Student: A glutamate on one of the target's helices meets three binder side chains in the starting model. The target is a bacterial bifunctional deaminase-reductase C-terminal domain-containing protein from Tuwongella immobilis, and the binder is an antibody Fv.

Target: MNVREVLSGANRLTGTVQSVQGVLMANNQRPFLGDSLDDWVAGQCIYLRHDGLLDLLLETLLPYVIGGGRTLFLYPAVAIGRIEWDHANGDCSISDIRSITVDVHGEQFILNLASPHSSFES

Starting Fv: VH: EVQLVESGGGLVQPGRSLRLSCTTSGFDFDYKAMSWFRQAPGKGLEWVGFIRNRYLNYTAEYAAFVKGRFTISRDDSRSIAYLQMTSLKPEDTAVYYCSRGYSYRDPKSYWGQGTLVTVSS VL: DILMTQTPLSLSVTPGQPASISCKSSQSLLLSDGRNSLYWYLQKPGQSPQLLIYEASNRASGVPERFSGSGSGTDFTLKIRRVEAEDVGVYYCMQQTFRLATFGQGTKVEIK

Co-folded model of the target and the binder:
Amino acid sequence: MNVREVLSGANRLTGTVQSVQGVLMANNQRPFLGDSLDDWVAGQCIYLRHDGLLDLLLETLLPYVIGGGRTLFLYPAVAIGRIEWDHANGDCSISDIRSITVDVHGEQFILNLASPHSSFES
Amino acid sequence: EVQLVESGGGLVQPGRSLRLSCTTSGFDFDYKAMSWFRQAPGKGLEWVGFIRNRYLNYTAEYAAFVKGRFTISRDDSRSIAYLQMTSLKPEDTAVYYCSRGYSYRDPKSYWGQGTLVTVSS
Amino acid sequence: DILMTQTPLSLSVTPGQPASISCKSSQSLLLSDGRNSLYWYLQKPGQSPQLLIYEASNRASGVPERFSGSGSGTDFTLKIRRVEAEDVGVYYCMQQTFRLATFGQGTKVEIK
């Protein structure tokens, strides 16, 4: 699904695991999927929720990270995770992210973010 | 303070194997790509290869001259990177450096002092 | 592989005078987002290399303002506005893609 499709159906999709296609960006230190590479509209985004995700992306995608003054990244991407909708703020996010596949100049890189199994064992 | 220390260099006969270690401290090793470079005596710098972090599944890339003879690996629990060299040739004689990958938040290079590998009969 | 060619290979400079080093790549280093994956290093005598310039034009942390980088695509230049005695050493350009890195041959800078 693309960003617009998810936002249009967010109430029905909440709690489900979805594959969401968009443009990987960061603004105010919050990574998100934007609507399109060429025609991004404010408020047409889905936030990516994973602790330390911005630093992880910066260190992992380093040769292609733009420094200084611009929205970071700007790469087509697909995130797989659980859709969450915040009715109070009107925000959509993806949590429990399993992977983000990033298209860097026509080459695909699959970032594995899936949580390891529980360390608790009886 | 960021530190990188290479070890495991020495004199080795052609055709033999050697493993170099890069022991690191003072930064979050788990997030960093780690690189190996070399410099033959009196010659220029040459990139050997690098290894990506766990989020890209520790995949590695190598310079063409390696031709499958070297393997880069890492142990994130110990903050150590390795260079396993096999089928060593006299032209592999060089000082070998490890280096922390470039970081957007800390755009400074960090290199060890290097370890000399001499491949000779 | 991407070939990196530096000129000159050796440079002898009077202190206080400018210096300029050219680096040419066999393929464009310009990324789709407008950045260039081109880096400059200095190796002073008896030392490990240190980063001077990242992404063609940005000074690394702690690098004096007399150093500047410019260029895009295939042609890049490192300039030292006024060379000081501490600037002696070998200067390397390097390209780095997500898959590989390649150094130029180096430019040895000496004081007259």

Tutor: That is Glu59, met by VH Tyr31, VH Lys32 and VH Ser103. Numbering is sequential along each chain, and residues without VH or VL belong to the target. All structures and effects here come from computation, not experiment.

Student: What does VH Asn53Arg + VH Asn57Val + VL Leu31Gly do?

Tutor: Predicted affinity is far lower. Originally VH Asn53 hydrogen-bonds to Thr60, VH Asn57 grazes Ile110 and Asn112, and VL Leu31 lies against Tyr64 and His105. The mutant cannot be placed reliably, so its contacts are unknown.

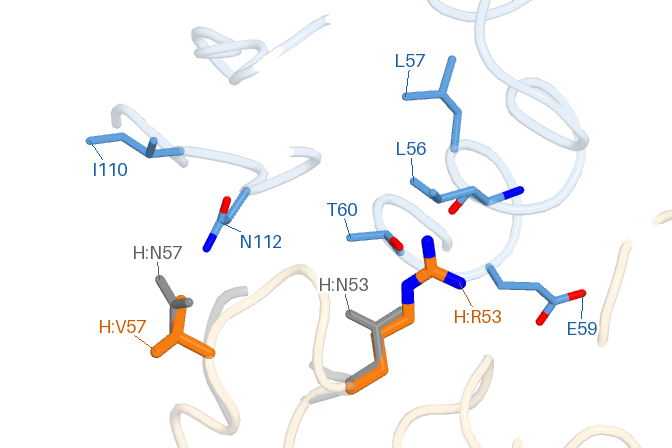
VH Asn53Arg and VH Asn57Val overlaid on the earlier pose near Thr60, Ile110 and Asn112, with old side chains gray, new ones orange and target residues blue. Each close-up shows one of several predicted models, with close polar atoms joined by dashes; only those that persist from model to model count as bonds in the text.

Student: And VH Leu56Met + VH Arg105Leu?

Tutor: It comes out far behind in the prediction, with no trustworthy pose. VH Leu56 normally nestles against Thr60, Phe109 and Leu111. Leucine cannot reproduce VH Arg105's salt bridge to Asp55, which may contribute.

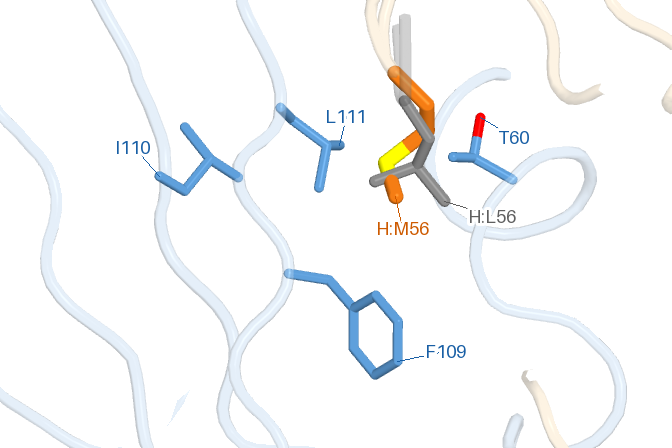
VH Leu56Met beside Thr60, Phe109 and Leu111.

Student: What about VH Lys32Arg + VH Tyr102Arg?

Tutor: The pair is predicted to be harmful. VH Arg32 keeps the Glu59 salt bridge, but VH Arg102 only brushes Leu62, where tyrosine rested. A ring probably suits that greasy neighbor better than a charge. VL Arg35 also loses its hydrogen bond to Val65's backbone.

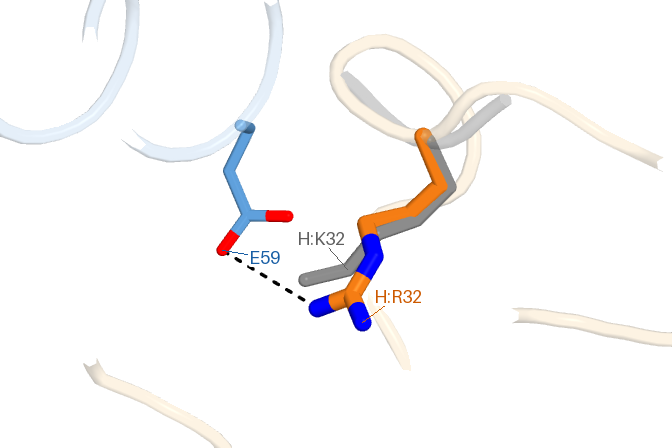
VH Lys32Arg beside Glu59.

Student: VH Tyr31Gln + VH Ser103Gly + VL Ser32Asp?

Tutor: Predicted affinity is lower. Both VH replacements scarcely reach Glu59, giving up the ring's packing and the serine's hydrogen bond. VL Asp32 still bonds to His105, but the pose shifts and VH loses hydrophobic contacts with Leu58, Leu62 and Val65.

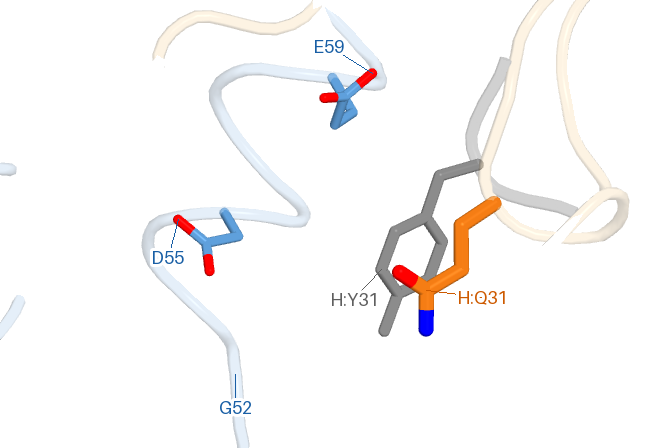
VH Tyr31Gln near Asp55 and Glu59.

Student: How does VH Arg105Lys + VL Phe98Pro fare?

Tutor: It is predicted to destabilize the complex. Lysine keeps the charge but not the Asp55 salt bridge. Proline still touches Tyr64 and Phe109, but loses Leu61, Pro63 and the backbone hydrogen bond to Tyr64. The Fv shifts, gaining other contacts around Val65.

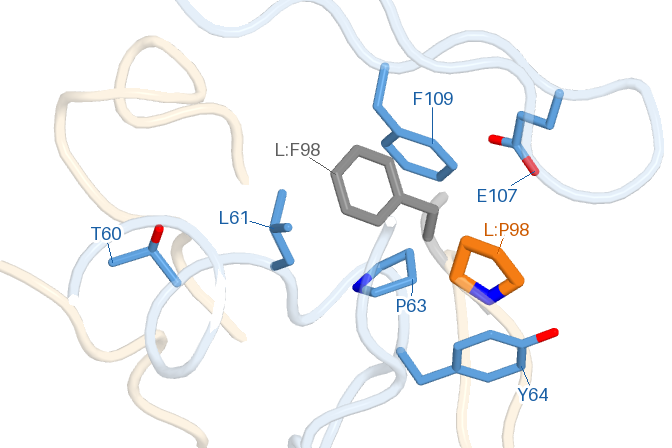
VL Phe98Pro near Pro63, Tyr64 and Phe109.

Student: Take VH Tyr55Ala + VL Ser32Gln + VL Ser37Leu.

Tutor: Predicted affinity is higher, and all three mutations enter the running best. VH Ala55 trades tyrosine's contacts with Leu56 and Leu113 for Leu111, keeping the backbone hydrogen bond with Asn112. VL Gln32 now lies against His105 as well as bonding to it, and VL Leu37 reaches Pro63, which serine did not. Some contacts go elsewhere, but the added packing may compensate; no single mutation can be credited.

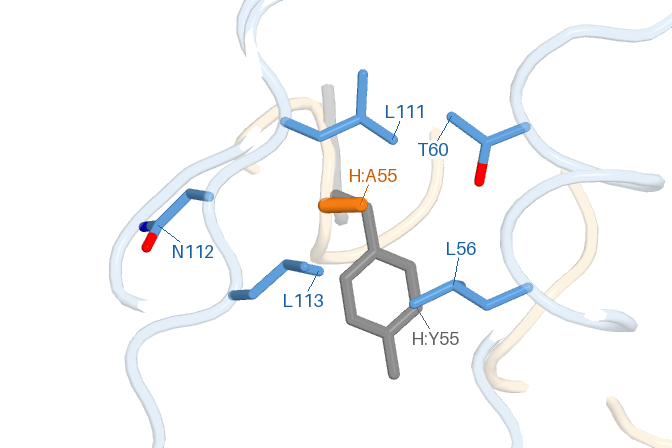
VH Tyr55Ala near Leu56, Leu111, Asn112 and Leu113.

Student: On that background, VH Arg54Asn + VH Tyr104Gln?

Tutor: This mutant is predicted to be very harmful, and its placement is uncertain. In the running best, VH Arg54 bonds to Ala114's backbone, while VH Tyr104 covers Leu58, Leu62 and Val65. Shorter polar side chains may serve neither role.

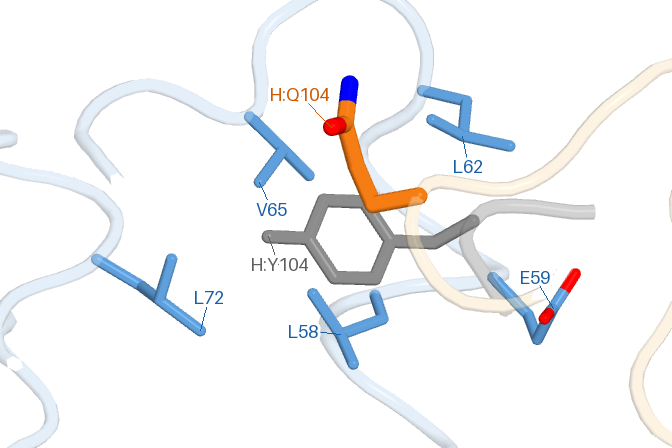
VH Tyr104Gln near Leu58, Leu62 and Val65.

Student: What of VH Ala33Arg + VL Thr97Asn?

Tutor: It comes out ahead in the prediction, and both mutations join the running best. Neither position has a lasting target contact before or after, and VH Tyr104 loses a backbone hydrogen bond to Glu59. The contacts do not explain this gain.

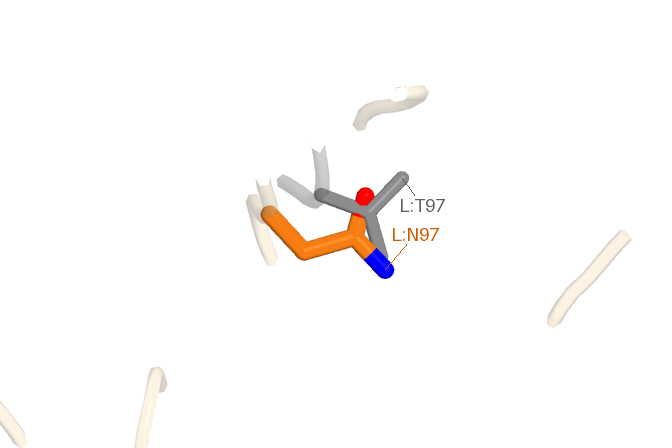
VL Thr97Asn, with no target residue close enough to draw.

Student: And VH Tyr102Glu + VL Leu31Ile?

Tutor: Predicted affinity falls below the running best. VL Ile31 preserves the Tyr64 contact, but VH Glu102 hardly reaches Leu62. Both charges have now weakened that contact, suggesting a preference for an uncharged ring, though neither was tried alone.

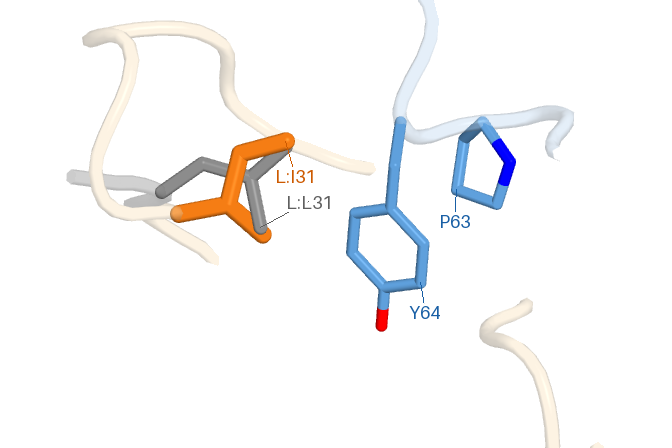
VL Leu31Ile beside Pro63 and Tyr64.

Student: VH Arg54Gly + VH Ala55Asn + VL Arg35Leu?

Tutor: These are predicted to destabilize the complex greatly. Removing the arginines costs hydrogen bonds to the backbones of Ala114 and Pro63, plus packing against Pro116. VH Asn55 adds a bond to Asn112's backbone and exchanges Leu111 for Leu56, apparently without making up the loss.

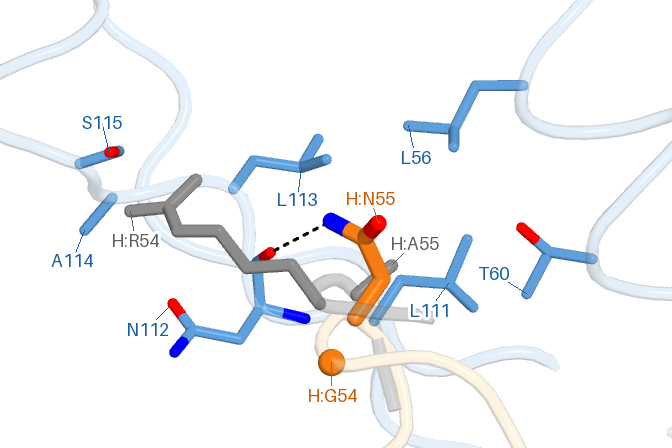
VH Ala55Asn and VH Arg54Gly near Leu56, Asn112 and Ala114.

Student: How about VH Tyr104Arg + VL Glu55Gly?

Tutor: The prediction puts it far behind. VH Arg104 keeps Leu58, swaps Val65 for Leu72 and bonds to Gly67's backbone, but its charge may sit poorly among those hydrophobic residues. VL position 55 stays peripheral. Elsewhere, VL Gln32 loses its His105 bond and VL Arg35 switches from Pro63 to Tyr64.

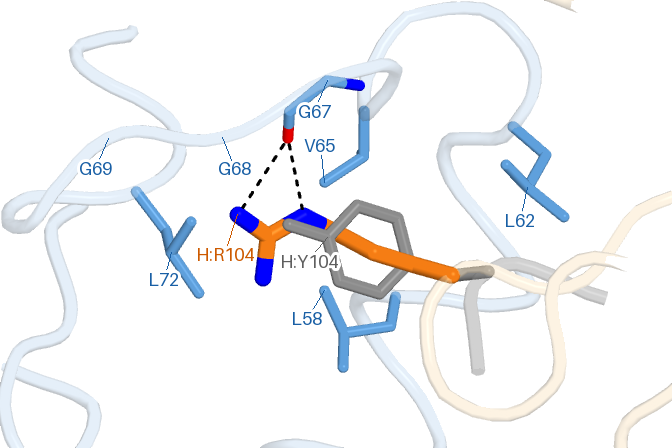
VH Tyr104Arg among Leu58, Val65, Gly67 and Leu72.

Student: What happens with VH Tyr31Arg + VH Ala55Tyr + VL Gln32Ser?

Tutor: Predicted affinity is much lower. VH Arg31 keeps Glu59 but loses the ring's contacts with Asp55 and Leu56. The two reversions restore their starting contacts, giving up packing against Leu111 and His105, and VH Arg54 lets go of Ala114.

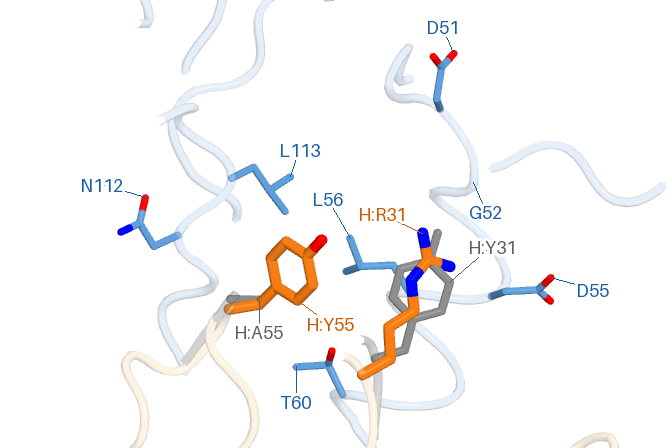
VH Ala55Tyr and VH Tyr31Arg near Asp55, Leu56 and Leu113.

Student: And VH Ala55Thr + VL Arg35Trp + VL Phe98Val?

Tutor: The combination is predicted to be strongly harmful. VH Thr55 adds contacts with Leu56 and Thr60, and VL Val98 retains Tyr64 and Phe109, though with a smaller surface. VL Trp35 leans on Ile66 instead of bonding to Pro63's backbone, which is one plausible cost.

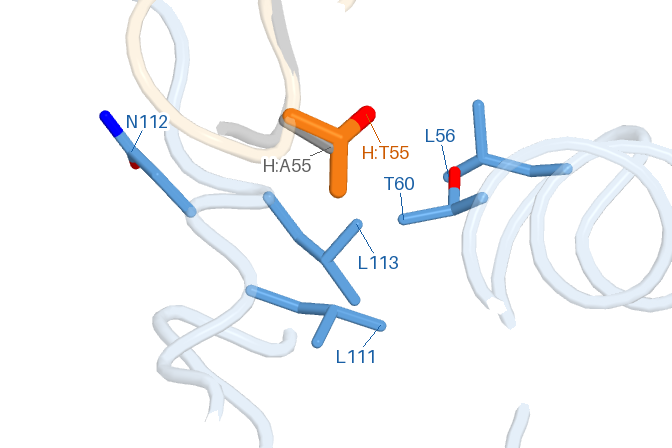
VH Ala55Thr near Leu56, Thr60 and Leu111.

Student: What about VH Arg54Leu + VH Ser103His?

Tutor: It falls far behind in the prediction, without a dependable pose. Leucine's side chain cannot replace arginine's hydrogen bond to Ala114, and histidine may be too bulky where serine bonds to Glu59.

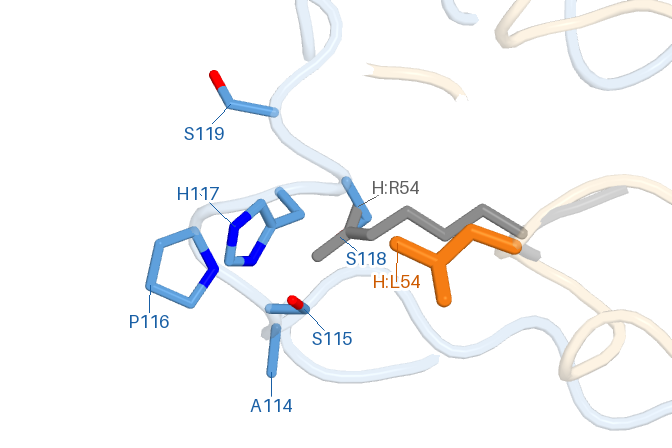
VH Arg54Leu near Ala114, Ser115 and Pro116.

Student: Which design is best overall?

Tutor: The one carrying VH Ala33Arg + VH Tyr55Ala + VL Ser32Gln + VL Ser37Leu + VL Thr97Asn. Its predicted affinity is far above the starting design's, and its interface is modelled with confidence.

Final Fv: VH: EVQLVESGGGLVQPGRSLRLSCTTSGFDFDYKRMSWFRQAPGKGLEWVGFIRNRALNYTAEYAAFVKGRFTISRDDSRSIAYLQMTSLKPEDTAVYYCSRGYSYRDPKSYWGQGTLVTVSS VL: DILMTQTPLSLSVTPGQPASISCKSSQSLLLQDGRNLLYWYLQKPGQSPQLLIYEASNRASGVPERFSGSGSGTDFTLKIRRVEAEDVGVYYCMQQNFRLATFGQGTKVEIK

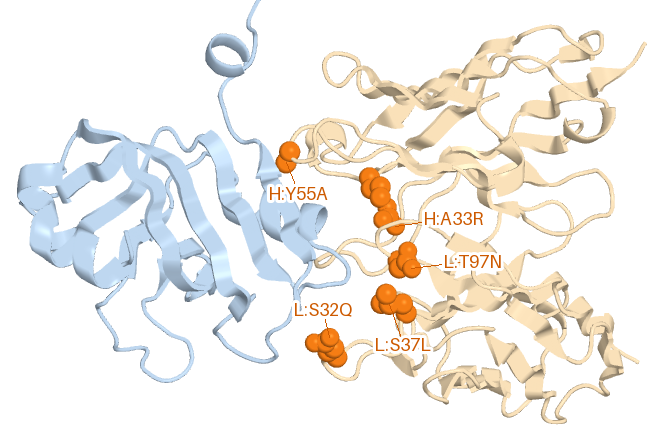
The final complex, with the target pale blue, the binder pale orange and side chains differing from the start as orange spheres.

Student: So what does this target want?

Tutor: Since mutations came in groups, each preference is an inference. At the acidic helix, the predictions favor VH Tyr31, a positive charge at VH 32 and a small hydrogen-bonding VH Ser103 around Glu59, with VH Arg105 facing Asp55.

They favor tyrosines at VH 102 and 104 over Leu58, Leu62 and Val65, and hydrophobic VL Leu31, VL Leu37 and VL Phe98 around Pro63, Tyr64 and Phe109. VL Gln32 suits His105, and VL Arg99 pairs with Glu107. Beside Leu111, they favor a small VH Ala55, whose backbone bonds to Asn112, and a hydrophobic VH Leu56.

Avoid charges in place of the contacting tyrosines, and avoid replacing VH Arg54 or VL Arg35, which reach the target's backbone: every mutant lacking either comes out far behind in the prediction.